# Designing a minibinder for an Smr domain-containing protein

The target is an Smr domain-containing protein from Betaproteobacteria.

Target sequence: MNPSPMSWDIGADIEDEQSFLRGGVNPDLLRKLRRGQWTIQAELDLHHHTQDEAHEALSEFVRTARVADWRCVRIVHGKGLSSHMKIPVLRGKVRRWLQQKEEVLAYCEPRPNGGGSGAVLVLLRGAK

Starting binder: QKEEIEALKEPLKSFFRLLRKIEKKLKKAKKNGGDKDEIEDLENSKRSFEFAIKNIEKAIKAQ

The predicted pose of the binder on its target:
């Protein structure tokens, strides 16, 4: 008479959104990304833009990276320490937009000296 | 080679358009008493798009 709670289902909602690895991608790539072992080839700072502006800029930036064969880029979206409603929305949305782009293999939060929670490091598919 | 250059023209146009939107916001903020923090934030945003444009232009030159 002890019905099981729904706890077996809890991981999906509280999983670590700090990092992402696309299915089938070598996990060592994410480990190297976390350690800062990729050269950052370009950076885009979105944190002063509206959601629509940031989405457009991100999409065009990823397109540019594919043509230029950039493998590792940094995207700054803001830490959200001083604004309760606006900042959580942009940070989460950038990560979701990145997951939706097939060009993105992995992302993670950079170490504090690389931007910390205000940025994301992104690893992209190589052109070759 | 022509295809790669053509593929970068749309991102370049898009970033110039967004840069112009930021410049308009910055001009209005300076003209009508936007506070110092708002102006600095807009200037940082302007620099971000200028940097992105530079990277695209570098990619065009590198082929």
């Amino acid at each position: 008479m002890n019905p099981s709670p729904m706890s077996w289902d809890i991981g999906a909602d509280i999983e670590d959104e700090q990092s992402f690895l696309r299915g089938g991608v070598n996990p060592d790539l994410l480990r190297k990304l976390r350690r800062g072992q990729w050269t950052i080839q370009a950076e885009l700072d979105l944190h002063h833009h509206t959601q629509d502006e940031a989405h457009e800029a991100l999409s065009e930036f990823v397109r540019t990276a594919r043509v230029a064969d950039w493998r590792c880029v940094r995207i700054v979206h803001g830490k959200g320490l001083s604004s309760h409603m606006k900042i959580p929305v942009l940070r989460g949305k950038v990560r979701r937009w990145l997951q939706q782009k097939e060009e993105v293999l992995a992302y993670c939060e950079p170490r504090p000296n690389g931007g910390g929670s205000g940025a994301v490091l992104v690893l992209l598919r190589g052109a070759k | 080679q022509k295809e790669e250059i053509e593929a970068l023209k749309e991102p370049l146009k898009s970033f110039f358009r967004l840069l112009r939107k930021i410049e308009k916001k910055l001009k209005k903020a300076k003209k009508n008493g936007g506070d110092k923090d708002e102006i600095e934030d807009l200037e940082n945003s302007k620099r971000s798009f200028e940097f992105a444009i530079k990277n695209i232009e570098k990619a065009i030159k590198a082929q």

All structures here are computer models, and every binding outcome is predicted from them rather than measured.

## The binder's two helices

Problem: Does the binder bind the target better with R17->H and L18->Q, both in helix 1?

Solution: No, it is predicted to bind worse. Neither version settles into a reliable pose, so contacts cannot explain the difference. The starting design remains the incumbent.

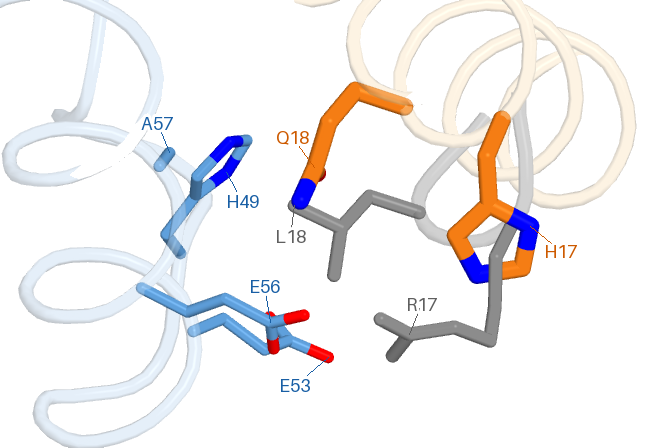
R17->H and L18->Q near target H49, E53, E56 and A57, with old side chains in gray, new ones in orange and target residues in blue. These views use one predicted model apiece and draw its polar contacts as dashes; only those that persist from model to model count as bonds in the text.

Problem: Is binding impaired by I56->T in helix 2?

Solution: Not at all; predicted binding is greatly enhanced. The previously uncertain binder now takes a defined position, with its T56 resting against target T64. Threonine keeps isoleucine's branching but is smaller and more polar, which may suit a tight spot. This candidate becomes the incumbent.

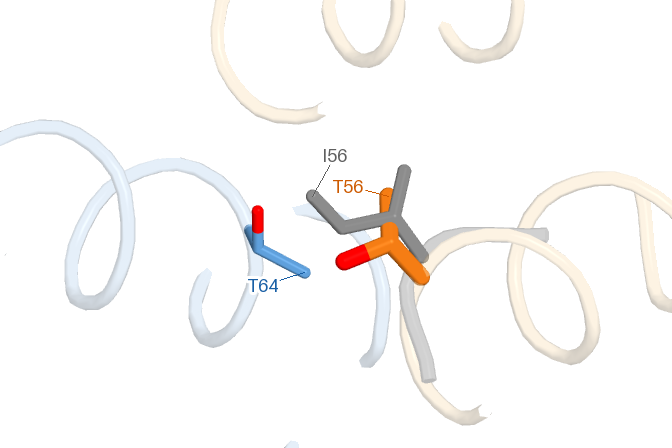
I56->T beside target T64.

Problem: Would S14->E in helix 1, together with L42->F in helix 2, disrupt binding?

Solution: Yes, modelled binding is severely disrupted. In the incumbent, binder S14 hydrogen-bonds to target E56 and touches E60, while binder L42 lies against target H48. The candidate has no dependable pose. A glutamate facing two others probably repels them, though the bulkier phenylalanine may share the blame. Both mutations are dropped.

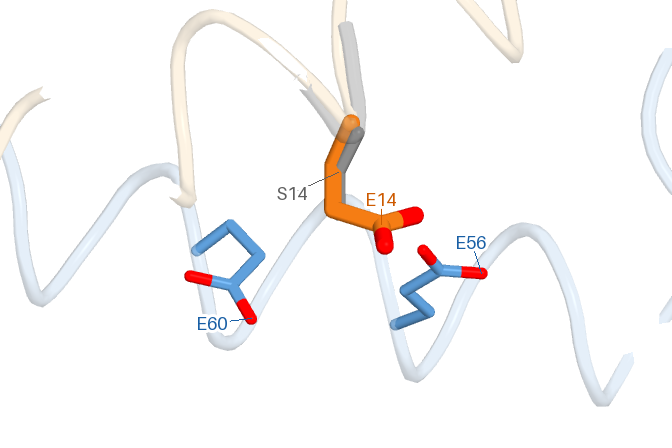
S14->E, overlaid on the incumbent's pose, with target E56 and E60.

Problem: Does F49->N in helix 2 improve, impair or maintain binding?

Solution: It likely improves predicted binding. The phenylalanine presses on target L44, H49 and A57, whereas the asparagine only grazes target L44, D45 and H49. Elsewhere, binder F15 reaches target L44 and binder D41 hydrogen-bonds to target H47 and H48, although binder P11, S14 and L18 each lose a contact. Removing the ring may let the helices seat better. The mutation joins the incumbent.

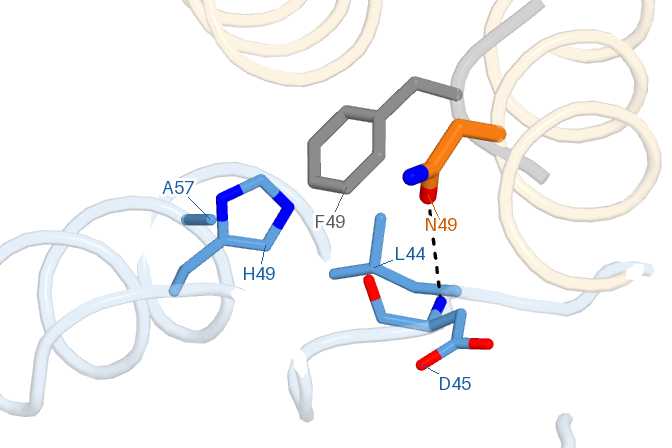
F49->N among target L44, D45, H49 and A57.

## Helix 1 along the target's helical face

Problem: What is the call on L8->K: keep, cut or indifferent?

Solution: Cut; computed binding worsens sharply. Binder L8 covers target T64 and V67, but lysine finds no lasting partner. Binder Q63 picks up target V67, while binder E4, S14 and I22 lose contacts. A flexible, charged side chain seems poorly suited to this largely nonpolar patch.

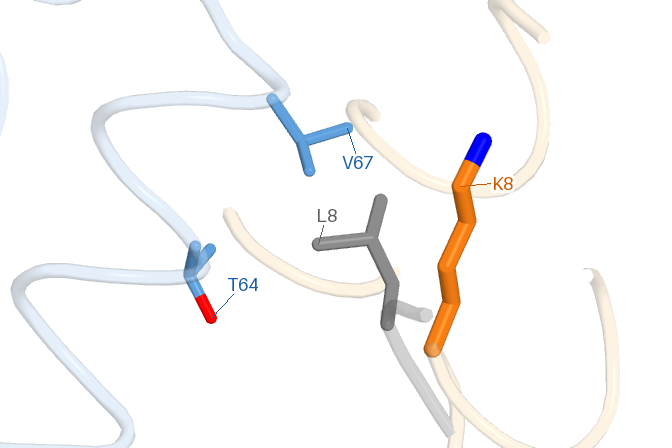
L8->K opposite target T64 and V67.

Problem: Is the L8->M candidate worse at binding than the incumbent?

Solution: Yes, it is predicted to be far worse. Methionine still touches target T64 and V67, yet binder E4 slips off target V67 and binder S14 off target E60. Hydrophobicity alone appears insufficient, and leucine's branched shape may be what steadies this end of the helix. Leucine stays.

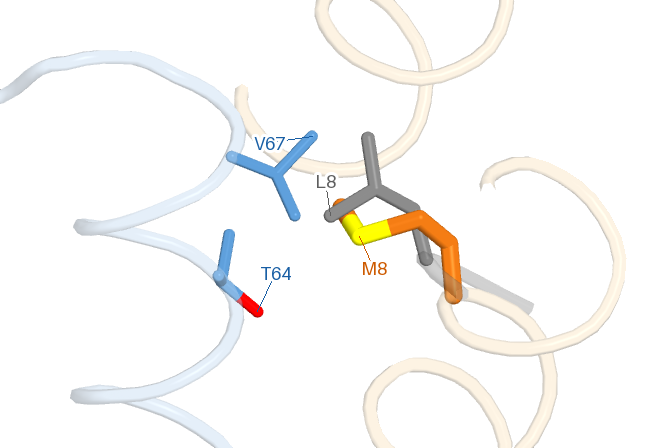
L8->M against target T64 and V67.

Problem: Does the binder bind better with S14->V?

Solution: Yes, better in the model. The serine now touches only target E60; valine keeps that contact and adds target A57, plausibly because a compact, uncharged hydrophobe fits over alanine's methyl group. Binder S45 and N49 also settle against target D45, although binder E10 ends up near the like charge of target E56. Valine is carried forward.

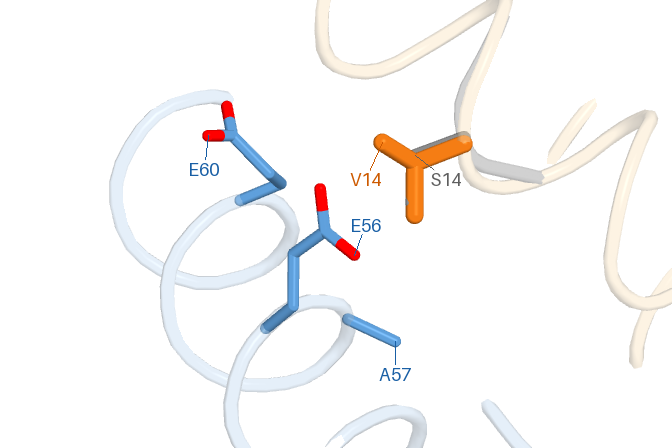
S14->V with target E56, A57 and E60.

Problem: Is binding impaired by E10->R?

Solution: No, predicted binding is preserved at about the same level. Arginine replaces the unfavorable approach to target E56 with salt bridges to E56 and E60, and leans on the latter. The contacts do not explain the lack of gain, though exposed salt bridges often contribute little. The incumbent keeps E10.

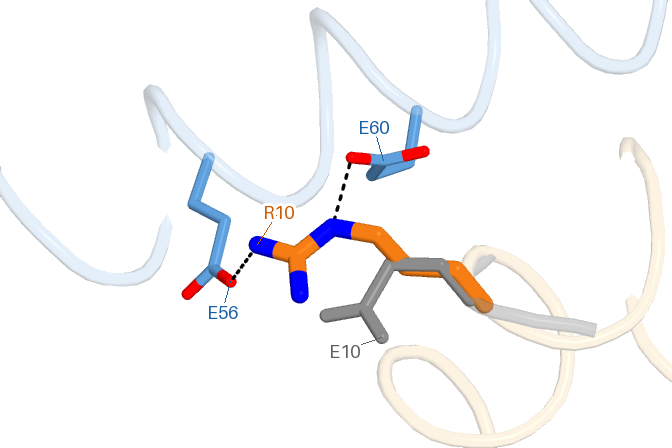
E10->R facing target E56 and E60.

## Around the target's loops

Problem: Would L18->E in helix 1, with D41->Y in helix 2, disrupt binding?

Solution: Yes, the model predicts heavy disruption. Binder L18 nestles against target H49 and A57, and binder D41 hydrogen-bonds to target H47 and H48. With both replaced, no reliable pose emerges. Burying a charge where leucine sits could be costly, as could losing the aspartate, but the effects cannot be separated. Neither mutation is kept.

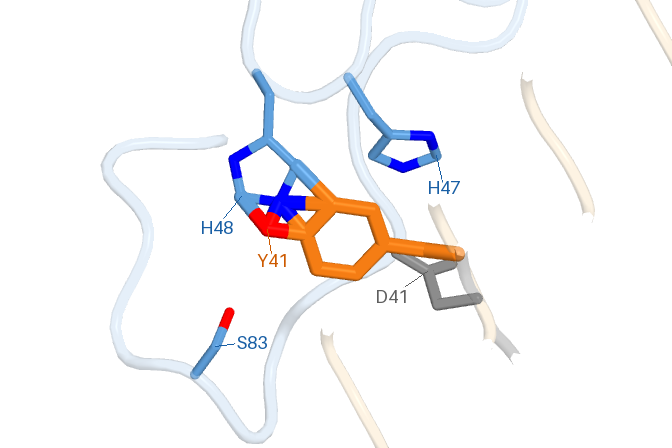
D41->Y near target H47, H48 and S83.

Problem: Does pairing K25->R in helix 1 with N49->Y in helix 2 improve, impair or maintain binding?

Solution: It likely impairs predicted binding, and badly. Arginine retains lysine's hydrogen bond to the backbone of target H48. Tyrosine retains the bond that asparagine now makes to the backbone of target D45, and adds contacts with target L44 and H49, including a hydrogen bond to the histidine. However, binder V14 leaves target A57, and binder S48 trades target E43 for the D45 backbone. A large ring at binder position 49 may shift the helices, but the arginine cannot be cleared. The incumbent stands.

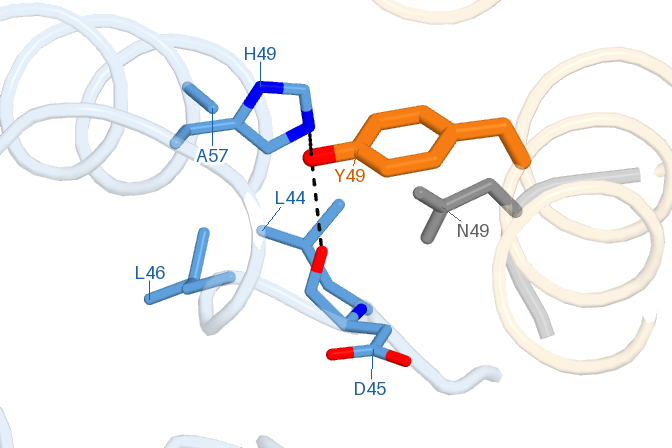
N49->Y among target L44, D45, L46, H49 and A57.

Problem: Keep, cut or indifferent on E10->K in helix 1 plus N55->M in helix 2?

Solution: Keep; computed binding improves. Lysine removes the like-charge pairing with target E56 and forms a salt bridge to target E60. Binder N55 touches target W70 and hydrogen-bonds to the backbone of target Q41; methionine gives up that bond but spreads over target Q41, A42 and W70. Binder A52 also gains a backbone-to-backbone hydrogen bond with target E43. The flat E10->R result hints that methionine matters more, but neither mutation is tested alone. Both enter the incumbent.

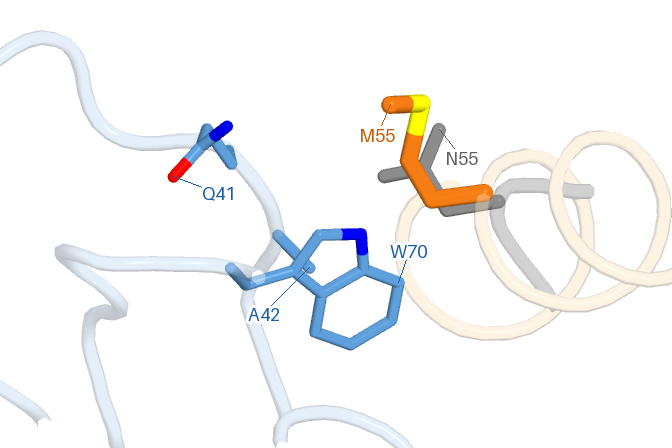
N55->M beside target Q41, A42 and W70.

Problem: Is the M55->F candidate worse at binding than the incumbent?

Solution: Yes, much worse by prediction. Of methionine's partners on the target, phenylalanine keeps W70 but loses Q41 and A42. Binder F51 also leaves target Q41, and binder N49 releases target D45, despite new contacts from binder V14 and S45. A rigid ring probably cannot follow this surface as a flexible chain does. Methionine stays.

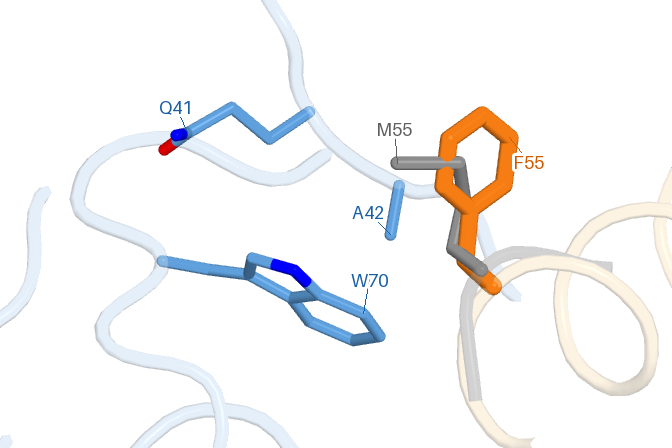
M55->F with target Q41, A42 and W70.

## The target's helical face and neighboring strand

Problem: Does the binder bind better with P11->H in helix 1?

Solution: No, modelled binding is worse. Proline simply rests on target E60. Histidine hydrogen-bonds to target E60 and T64 and reaches R63, but binder K10 loses its contact and salt bridge with E60. The new polar bonds may not repay the cost of fitting in a larger side chain. Proline is retained.

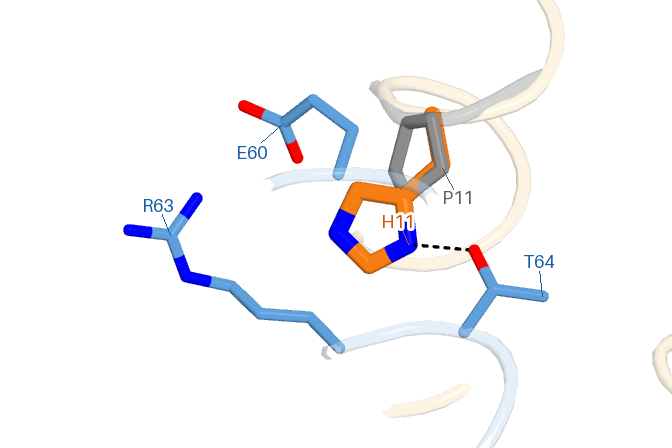
P11->H near target E60, R63 and T64.

Problem: Is binding impaired by T56->F in helix 2?

Solution: Yes, predicted binding is strongly impaired. Threonine touches only target T64, while phenylalanine also reaches target F61 and W70. Across on helix 1, binder V14 and F15 lose target E60, and binder L18 moves from target A57 to E53. The ring may act as a wedge, consistent with threonine also outperforming the larger isoleucine. The mutation is discarded.

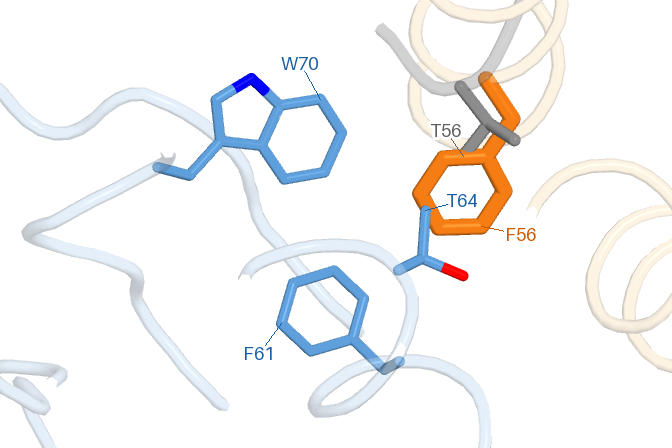
T56->F among target F61, T64 and W70.

Problem: Would D41->Y and S48->R, both in helix 2, disrupt binding?

Solution: Yes, the candidate is expected to bind less well. Tyrosine lies against target H47 and H48 but keeps only the H47 member of aspartate's hydrogen-bond pair. Arginine exchanges serine's hydrogen bond to target E43 for salt bridges with target E43 and D45, and touches target V76. Meanwhile, binder A52 loses its backbone bond to target E43. Either larger residue could be nudging the helix off the strand. Neither is adopted.

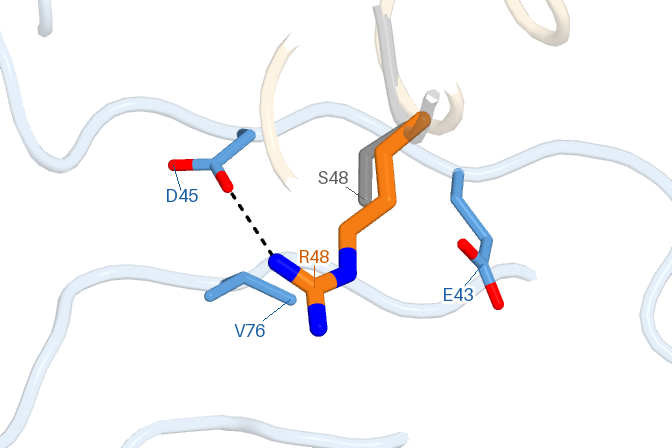
S48->R with target E43, D45 and V76.

Problem: Does N49->M in helix 2 improve, impair or maintain binding?

Solution: It likely impairs predicted binding. Methionine touches target L44 but forfeits asparagine's contact and backbone hydrogen bond with target D45. Binder S48 takes over bonding to that backbone, while binder L18, I22 and S45 lose target A57, H48 and D45, respectively. As with phenylalanine and tyrosine, extra bulk here seems to disturb the surrounding fit. Asparagine stays.

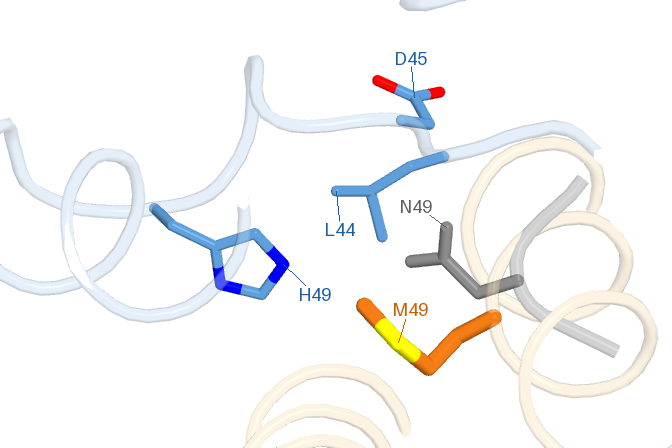
N49->M beside target L44, D45 and H49.

## What the target wants from a binder

The best design carries E10->K, S14->V, F49->N, N55->M and I56->T. It has a confidently modelled interface and is predicted to bind far better than the starting binder.

Final binder: QKEEIEALKKPLKVFFRLLRKIEKKLKKAKKNGGDKDEIEDLENSKRSNEFAIKMTEKAIKAQ

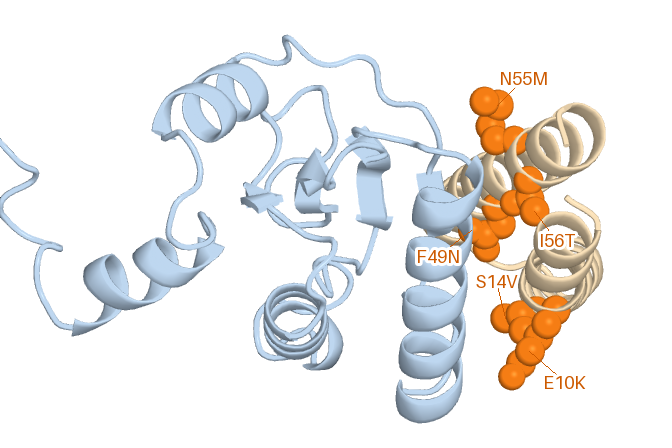
The final complex, with the target in pale blue, the binder in pale orange and side chains that differ from the start as orange spheres.

On binder helix 1, the predictions favor close nonpolar packing: L8 over target T64 and V67, a compact P11 by target E60, and V14 over target A57. Binder F15 and L18 extend this stripe to target L44, F61 and H49, though neither is tested alone. Binder K10 and K21 pair with target E60 and E53, but charge reversal alone at position 10 brings no predicted gain.

On helix 2, the predictions favor a small threonine at 56 against target T64, a short, polar asparagine at 49 against target D45, and flexible methionine over phenylalanine at 55, beside target Q41, A42 and W70. The best model also keeps binder D41 bonded to target H47 and H48, and binder S48 and A52 bonded to target E43.

The predictions argue against bulk at binder positions 11, 49 and 56, and against lysine or methionine at 8. Acidic residues at 14 and 18 and tyrosine at 41 are also suspect, on evidence from paired mutations only. Extra contacts at one position often come with losses elsewhere, so the models favor side chains that leave both helices seated.